# A minibinder on the helical surface of a DUF86 protein

The binder covers a largely helical surface of a bacterial DUF86 domain-containing protein, where nonpolar side chains lie among lysines and aspartates beside a loop. Every structure and binding effect described here is computed, and none is measured.

Target sequence: MSERNWRLFLLDIRESASRVLEYAGSMSREEFLGDSKTVDAVIRNLAIIGEAAKKVPADIRRRYPAVEWKKMAGLRDIVVHDYFGIDEDIIWDVVSVKMPELLQQIEWLTGELSST

Starting binder, 74 residues: SLTPAEEEAKAARLEPKLREFLREYGLEGHPDFDDFDVSALVASAIWYFSGASDERLAAFLRRFVRQKAREARQ

Computed backbone of the complex, before any changes:
């Protein structure tokens, strides 16, 4: 795979994290958990993030260790196989805490790469 | 909620169990379960089911492997 292919996976992560924040970022916990359409859209984007994170090469993952690559890479398998058993507090923590942090990290990372 | 050190310790206990399940269901060496895939699945399970006991997480991992083995049979 060329260097351009792995950059596309980072852009996929950025876009999907941004969509999670667009959909749910101004919601309260109660609003989010009560809005099944929004929850479903968020879960789909978490699966996209997980799939894209699996495809980022190991040397890139080692270069940016503050990003939680392992946790993201497993997200697709978790959400696809046990979505309705997922703890509401955990999915809310992902949306309200983890996705904003991920987005900042990925935006910094992609901004750094575009300047080179 | 677990500290990073507690997460690492829990992962160290669960990764061998996942590898045992992979052997049990005939998936040792399967391309979907290299060392990174094993580590990622366990780390995600610990994170996503925060507060779950080792036994509950192992049960989830075993169900996951059994389902993958079922899919691998024609």

At the start, the binder's helix 2 lays F36, A40, S44, W47 and Y48 across the target, and F49 follows in a loop. Helix 3 adds F60 and F64, while helix 1 supplies a salt bridge from E7 to target K71. Each trial mutates the parent, meaning the best design so far, and is compared with it.

## Helix 3 and the start of the helix 2 face

Which better describes the E71L variant: a stronger predicted binder than the parent, or a weaker one?

A much stronger one by prediction, so E71L is carried forward. Binder E71, on helix 3, only grazes target H81, and the leucine has no lasting target contact. Elsewhere, hydrogen bonds appear from binder Q67 to target H81 and from the binder's W47 backbone to target K98, while W47 leaves target V94. The benefit may be indirect, since the leucine's own contacts do not explain it.

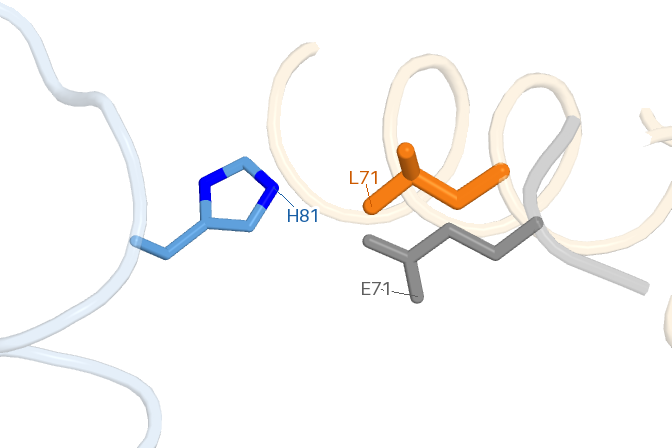
E71L near target H81, with the old side chain gray, the new one orange and the target blue. Only one of the repeated predictions is pictured each time, with dashes for its possible hydrogen bonds; some don't hold up in repeat predictions, and the text doesn't count them.

Do A40D and F64Q give the target a stronger predicted partner than the parent?

No, the predicted partner is far weaker. In the parent, A40 rests against target K70 and A73, and F64 against target D77 and H81. The variant cannot be placed reliably on the target. Burying a charge at position 40 and removing the ring at 64 could each be costly.

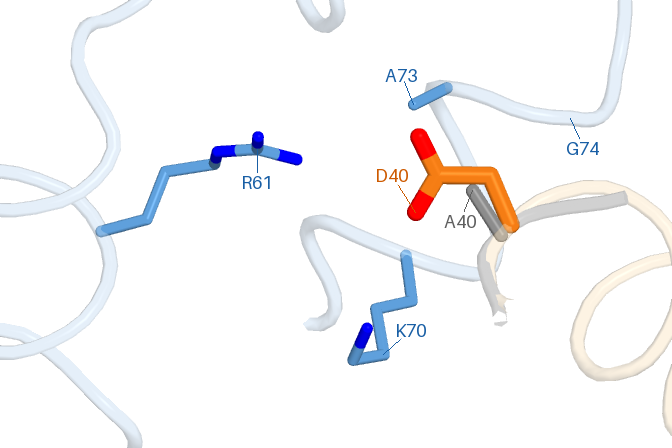
A40D with target R61, K70, A73 and G74.

Do E7M and F64W undermine what the parent does well against the target?

Yes, they severely undermine predicted binding. Uncharged methionine loses the salt bridge to target K71. Binder W64 still lies against target D77 and H81, but the W47 backbone loses its hydrogen bond to target K98. The missing charge pair, the bulkier ring or both may be responsible.

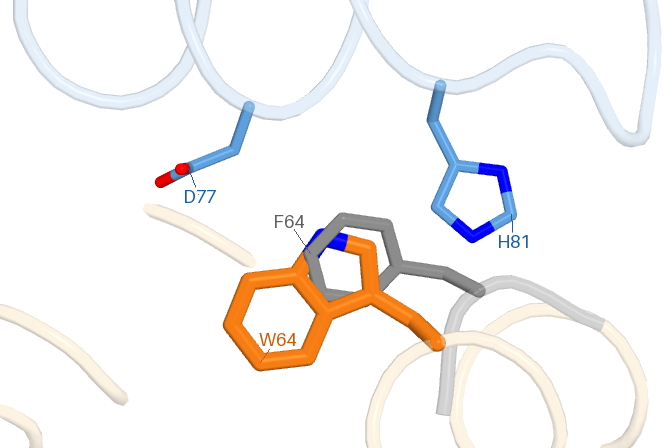
F64W beside target D77 and H81.

What do A40Q and F64V do to predicted affinity for the target?

They lower it sharply, and no dependable model of the complex emerges. Glutamine needs more room than the alanine against target K70 and A73, while valine offers target D77 and H81 less surface than phenylalanine. Neither adds charge, so poor fit is a plausible cause.

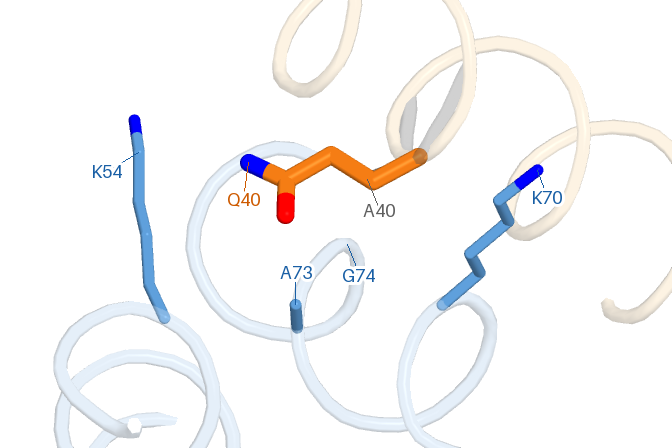
A40Q with target K54, K70, A73 and G74.

How does F60W affect the binder's recognition of the target?

Predicted recognition suffers. Binder F60 touches target I78, Y83 and F84, whereas tryptophan keeps only I78. Both hydrogen bonds that arrived with E71L also disappear. In this parent, the larger ring seems unable to settle against the target's loop.

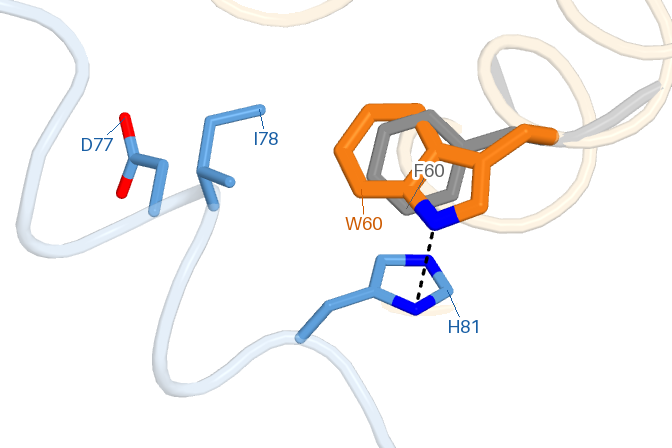
F60W near target D77, I78 and H81, with the old binder laid onto the new pose.

## Helix 2 and the residues facing the target's loop

Is the variant with W47Y and R56Y predicted to be a stronger binder than the parent, or a weaker one?

It is predicted to be weaker. Binder W47 spans target K71, L75, K98 and L102, while the smaller tyrosine reaches only K71 and I90. Position 56 trades contact with target F84 for a hydrogen bond to target D82. Reduced coverage at 47 may outweigh that bond, though neither mutation is tested alone.

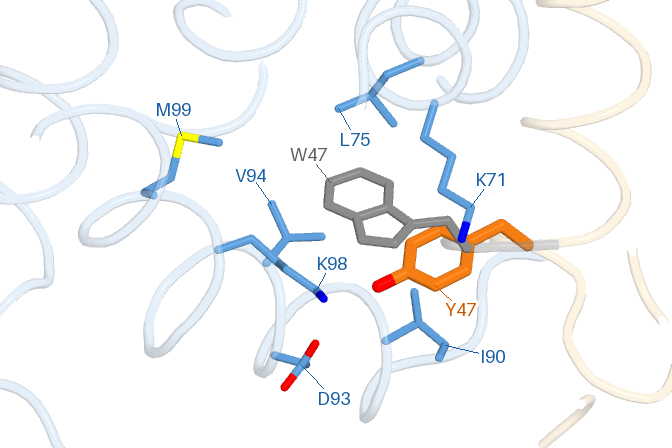
W47Y among target K71, L75, I90, V94 and K98.

Would S44N be expected to give the target a stronger partner?

No, a far weaker one is expected. Binder S44 hydrogen-bonds to the target backbone at K70, K71 and G74. Asparagine loses the G74 bond, and binder W47 and Y48 lose target L75 and V79, respectively. New salt bridges from binder D34 and D37 to target K54 do not compensate. So close to the target's backbone, even a modestly larger side chain probably disturbs how the helix sits.

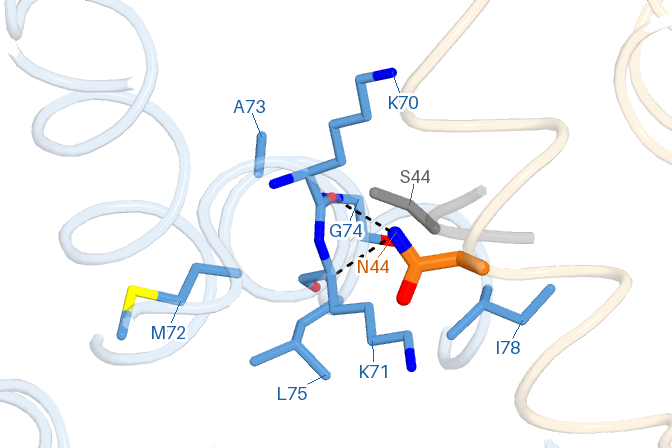
S44N beside target K70, K71, G74 and L75.

Do A40D and R56L undercut the parent's modelled hold on the target?

Yes, the predicted loss is large, and the binder finds no convincing placement. R56L replaces an arginine that leans on target F84, while A40D puts a carboxylate where a methyl group meets target K70 and A73. A40D has now fared badly with different companions, which casts suspicion on it without isolating it.

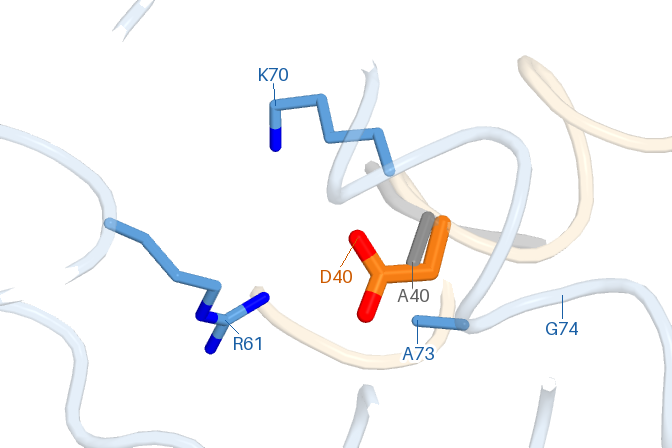
A40D shown against target R61, K70, A73 and G74.

What happens to predicted affinity with A45L and Y48L?

It rises, and both mutations join E71L in the parent. Binder A45 scarcely reaches target I78, but L45 presses against it, and binder L41 now does too. At position 48, leucine keeps target I78 and I90 and exchanges V79 and V94 for L75 and K98. Fuller nonpolar burial of I78 is a likely reason, even though binder F49 loses touch with it.

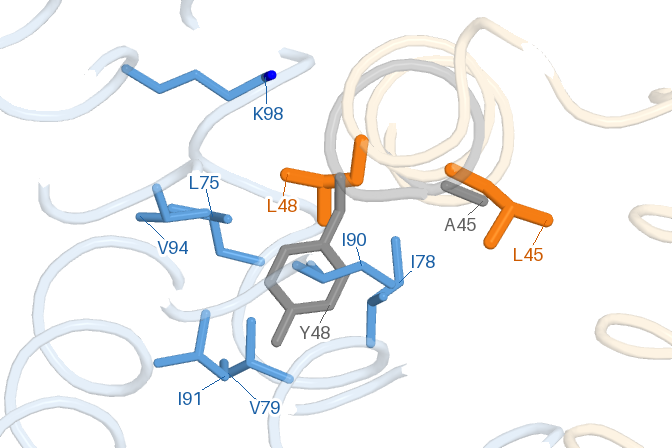
A45L and Y48L with target L75, I78, V79, I90, V94 and K98.

What effect do R56A and F60W have on how well the binder recognises the target?

Predicted recognition improves, and both are kept. Binder R56 only brushes target F84 in this parent, and alanine makes no stable contact. F60 touches target I78 and has a backbone hydrogen bond with target Y83, whereas W60 covers target I78, H81 and D82 and hydrogen-bonds to D82.

F60W alone does worse in the earlier parent, so its setting appears to matter. Trimming residue 56 may make room for the ring, or the new helix 2 leucines may position it differently.

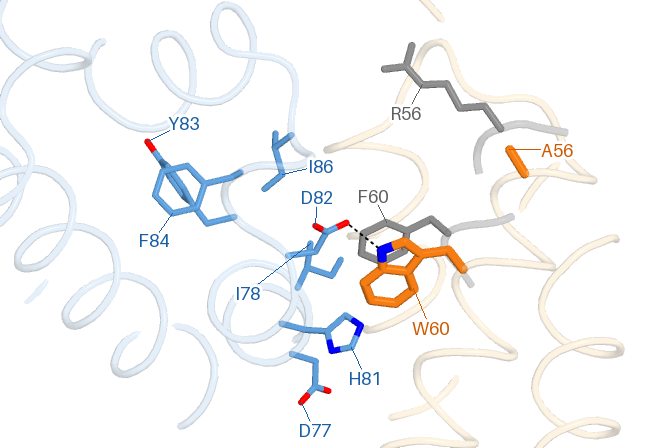
R56A and F60W near target I78, H81, D82, Y83 and F84.

With A40Q and F64N, is the predicted binder stronger or weaker than the parent?

The prediction is much weaker. Binder Q40 keeps target K70 and A73 and adds K54, but N64 only skims target D77, H81 and D82. Losing the ring's packing on D77 and H81, crowding at position 40, or both could account for the drop.

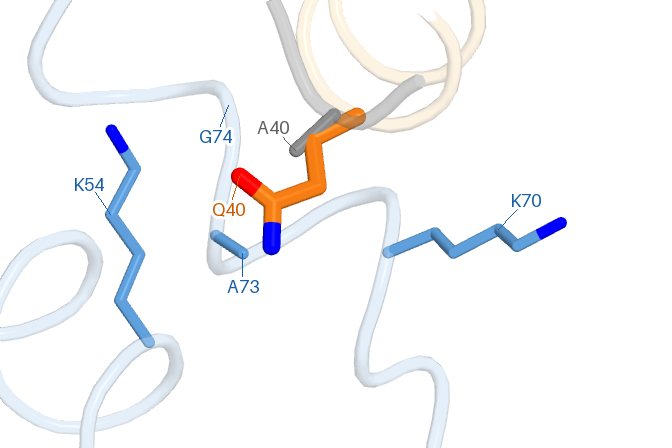
A40Q beside target K54, K70, A73 and G74.

## Around target I78 and G74

Does L45Q offer the target a stronger predicted partner than the parent?

No, the computed partner is weaker. Glutamine hardly meets target I78, which leucine covers, and binder L41 loses I78 as well. This single mutation supports the idea that nonpolar packing from position 45 is useful in itself.

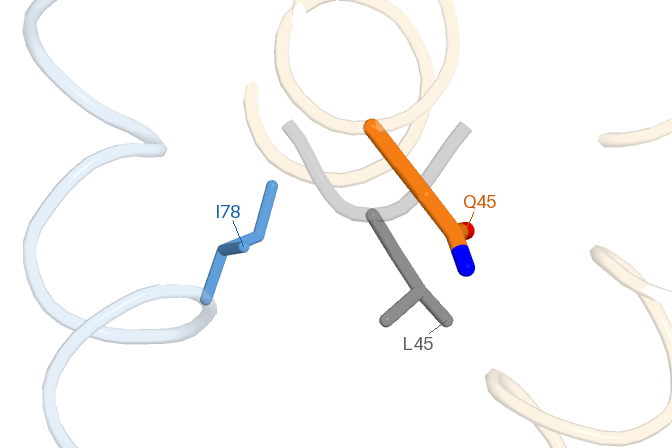
L45Q beside target I78.

Do F49Y and R66K undermine what the parent already achieves?

Yes, predicted binding weakens. Binder Y49 keeps the phenylalanine's contacts with target I78, G85 and I86 and adds hydrogen bonds to target D82, while binder S44 stops packing against target K71. Neither residue at position 66 engages the target steadily. The contacts do not clearly explain the loss, though the new bonds may not repay the cost of taking polar groups out of water.

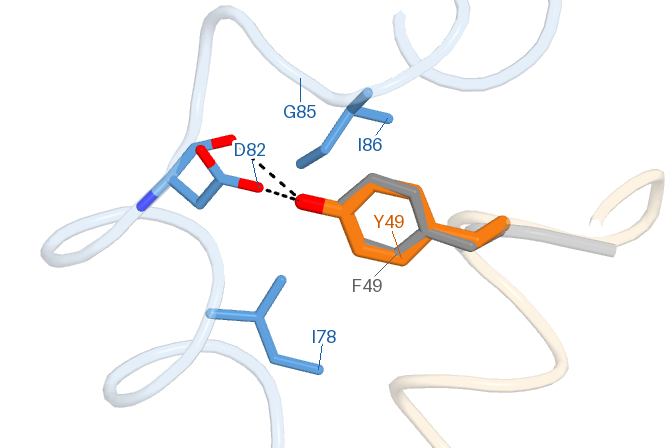
F49Y with target I78, D82, G85 and I86.

What do F49I and W60Y do to computed affinity?

They lower it. Binder I49 touches target I90 in place of I78, G85 and I86. Binder Y60 meets target F84, giving up I78, H81 and D82 along with the hydrogen bond. Both positions thus withdraw from I78, a plausible cause whose share cannot be divided between them.

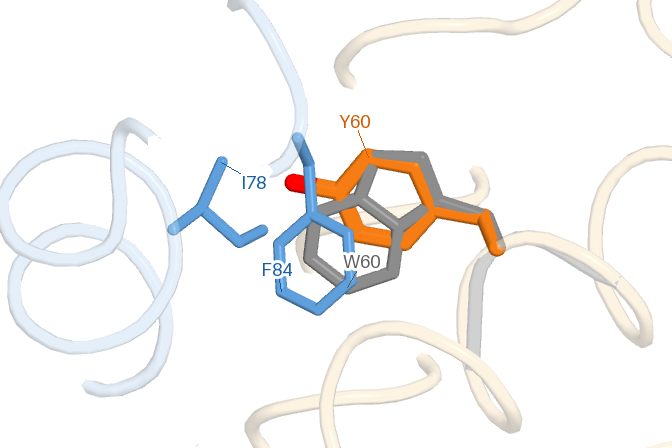
W60Y near target I78 and F84, with the old binder laid onto the new pose.

How do L41F and L45Q change recognition of the target?

Modelled recognition suffers greatly. Binder residue 41 moves from target I78 to D77, and Q45 is left at the fringe of I78. The whole binder shifts, and its F36 loses target R61, K70 and A73. Because L45Q alone costs less, the bulky ring at 41 probably adds to the damage.

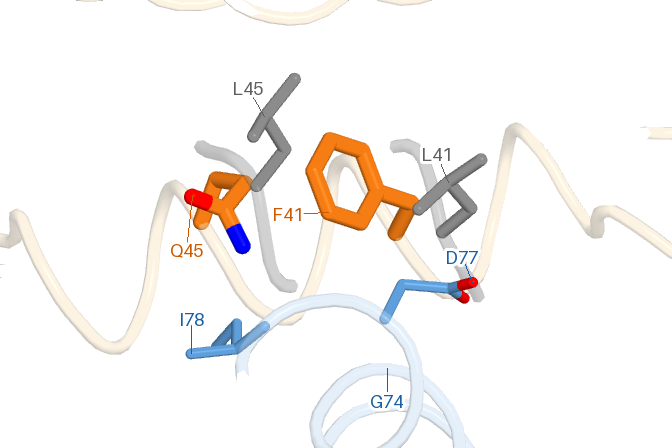
L41F and L45Q with target G74, D77 and I78.

Which describes the S44K variant: a stronger predicted binder than the parent, or a weaker one?

A far weaker one by prediction, with no trustworthy bound arrangement. Serine's short hydroxyl side chain bonds to the target backbone at K70, K71 and G74. Lysine probably cannot fit there, and it would bring positive charge close to the target's own lysines.

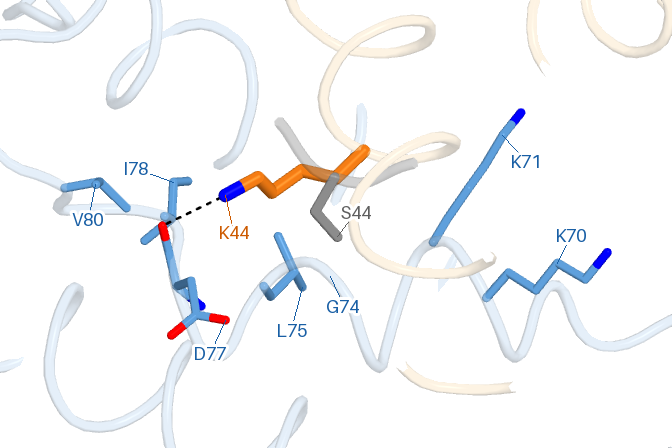
S44K among target K70, K71, G74, D77 and I78.

Is L45G expected to give the target a stronger partner than the parent?

No, a weaker one is expected. Without leucine's side chain, position 45 has almost no contact with target I78, and binder W47 shifts from target M72 and V94 to K98 and L102. As with glutamine, lost packing is the likely cause, and glycine may also loosen the helix.

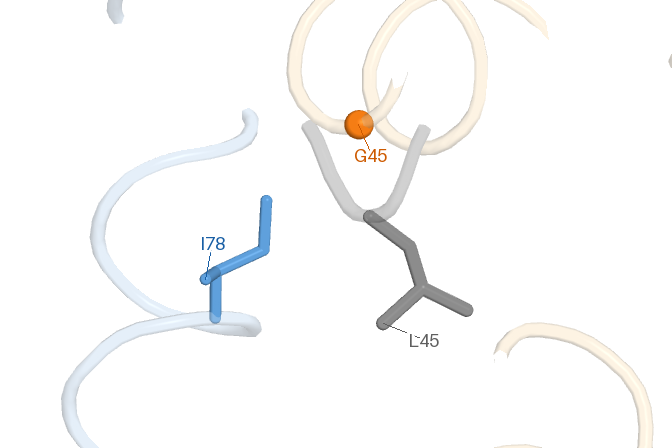
L45G beside target I78.

## The whole interface

The best design overall carries E71L, A45L, Y48L, R56A and F60W. It is predicted to bind far better than the start, and its interface is modelled with confidence.

Final binder: SLTPAEEEAKAARLEPKLREFLREYGLEGHPDFDDFDVSALVASLIWLFSGASDEALAAWLRRFVRQKARLARQ

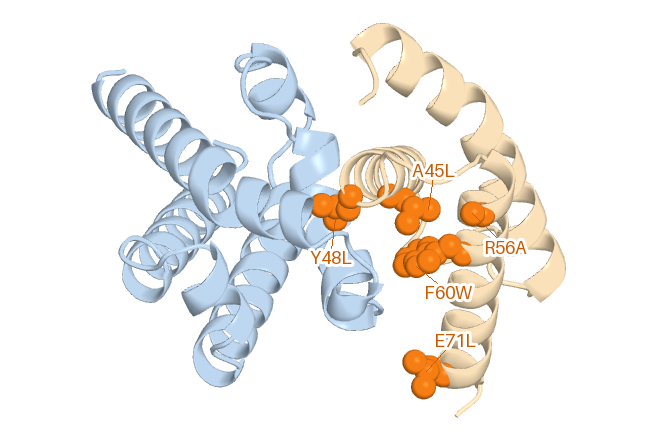
The final complex, with the target pale blue, the binder pale orange and side chains that differ from the start as orange spheres.

The predictions favor a nonpolar cluster around target I78, formed by binder L41, L45, L48, F49 and W60. Where helix 2 runs close to target K70 through G74, they favor small residues: serine at 44 for backbone hydrogen bonds, and probably alanine at 40, which is only ever mutated alongside another position.

Around this core, the favored design keeps binder F36 against target R61 and W69, W47 against target L75 and V94, F64 against target D77 and H81, and E7 paired with target K71. Tryptophan at 60 is favored in the company of A56, L45 and L48, and leucine at binder position 71 helps without steady contact.

The predictions argue against larger or charged residues at 40 and 44, glutamine or glycine at 45, and a bulky ring at 41. Paired mutations also suggest caution in replacing the rings at 47, 49 and 64, even when a replacement adds hydrogen bonds.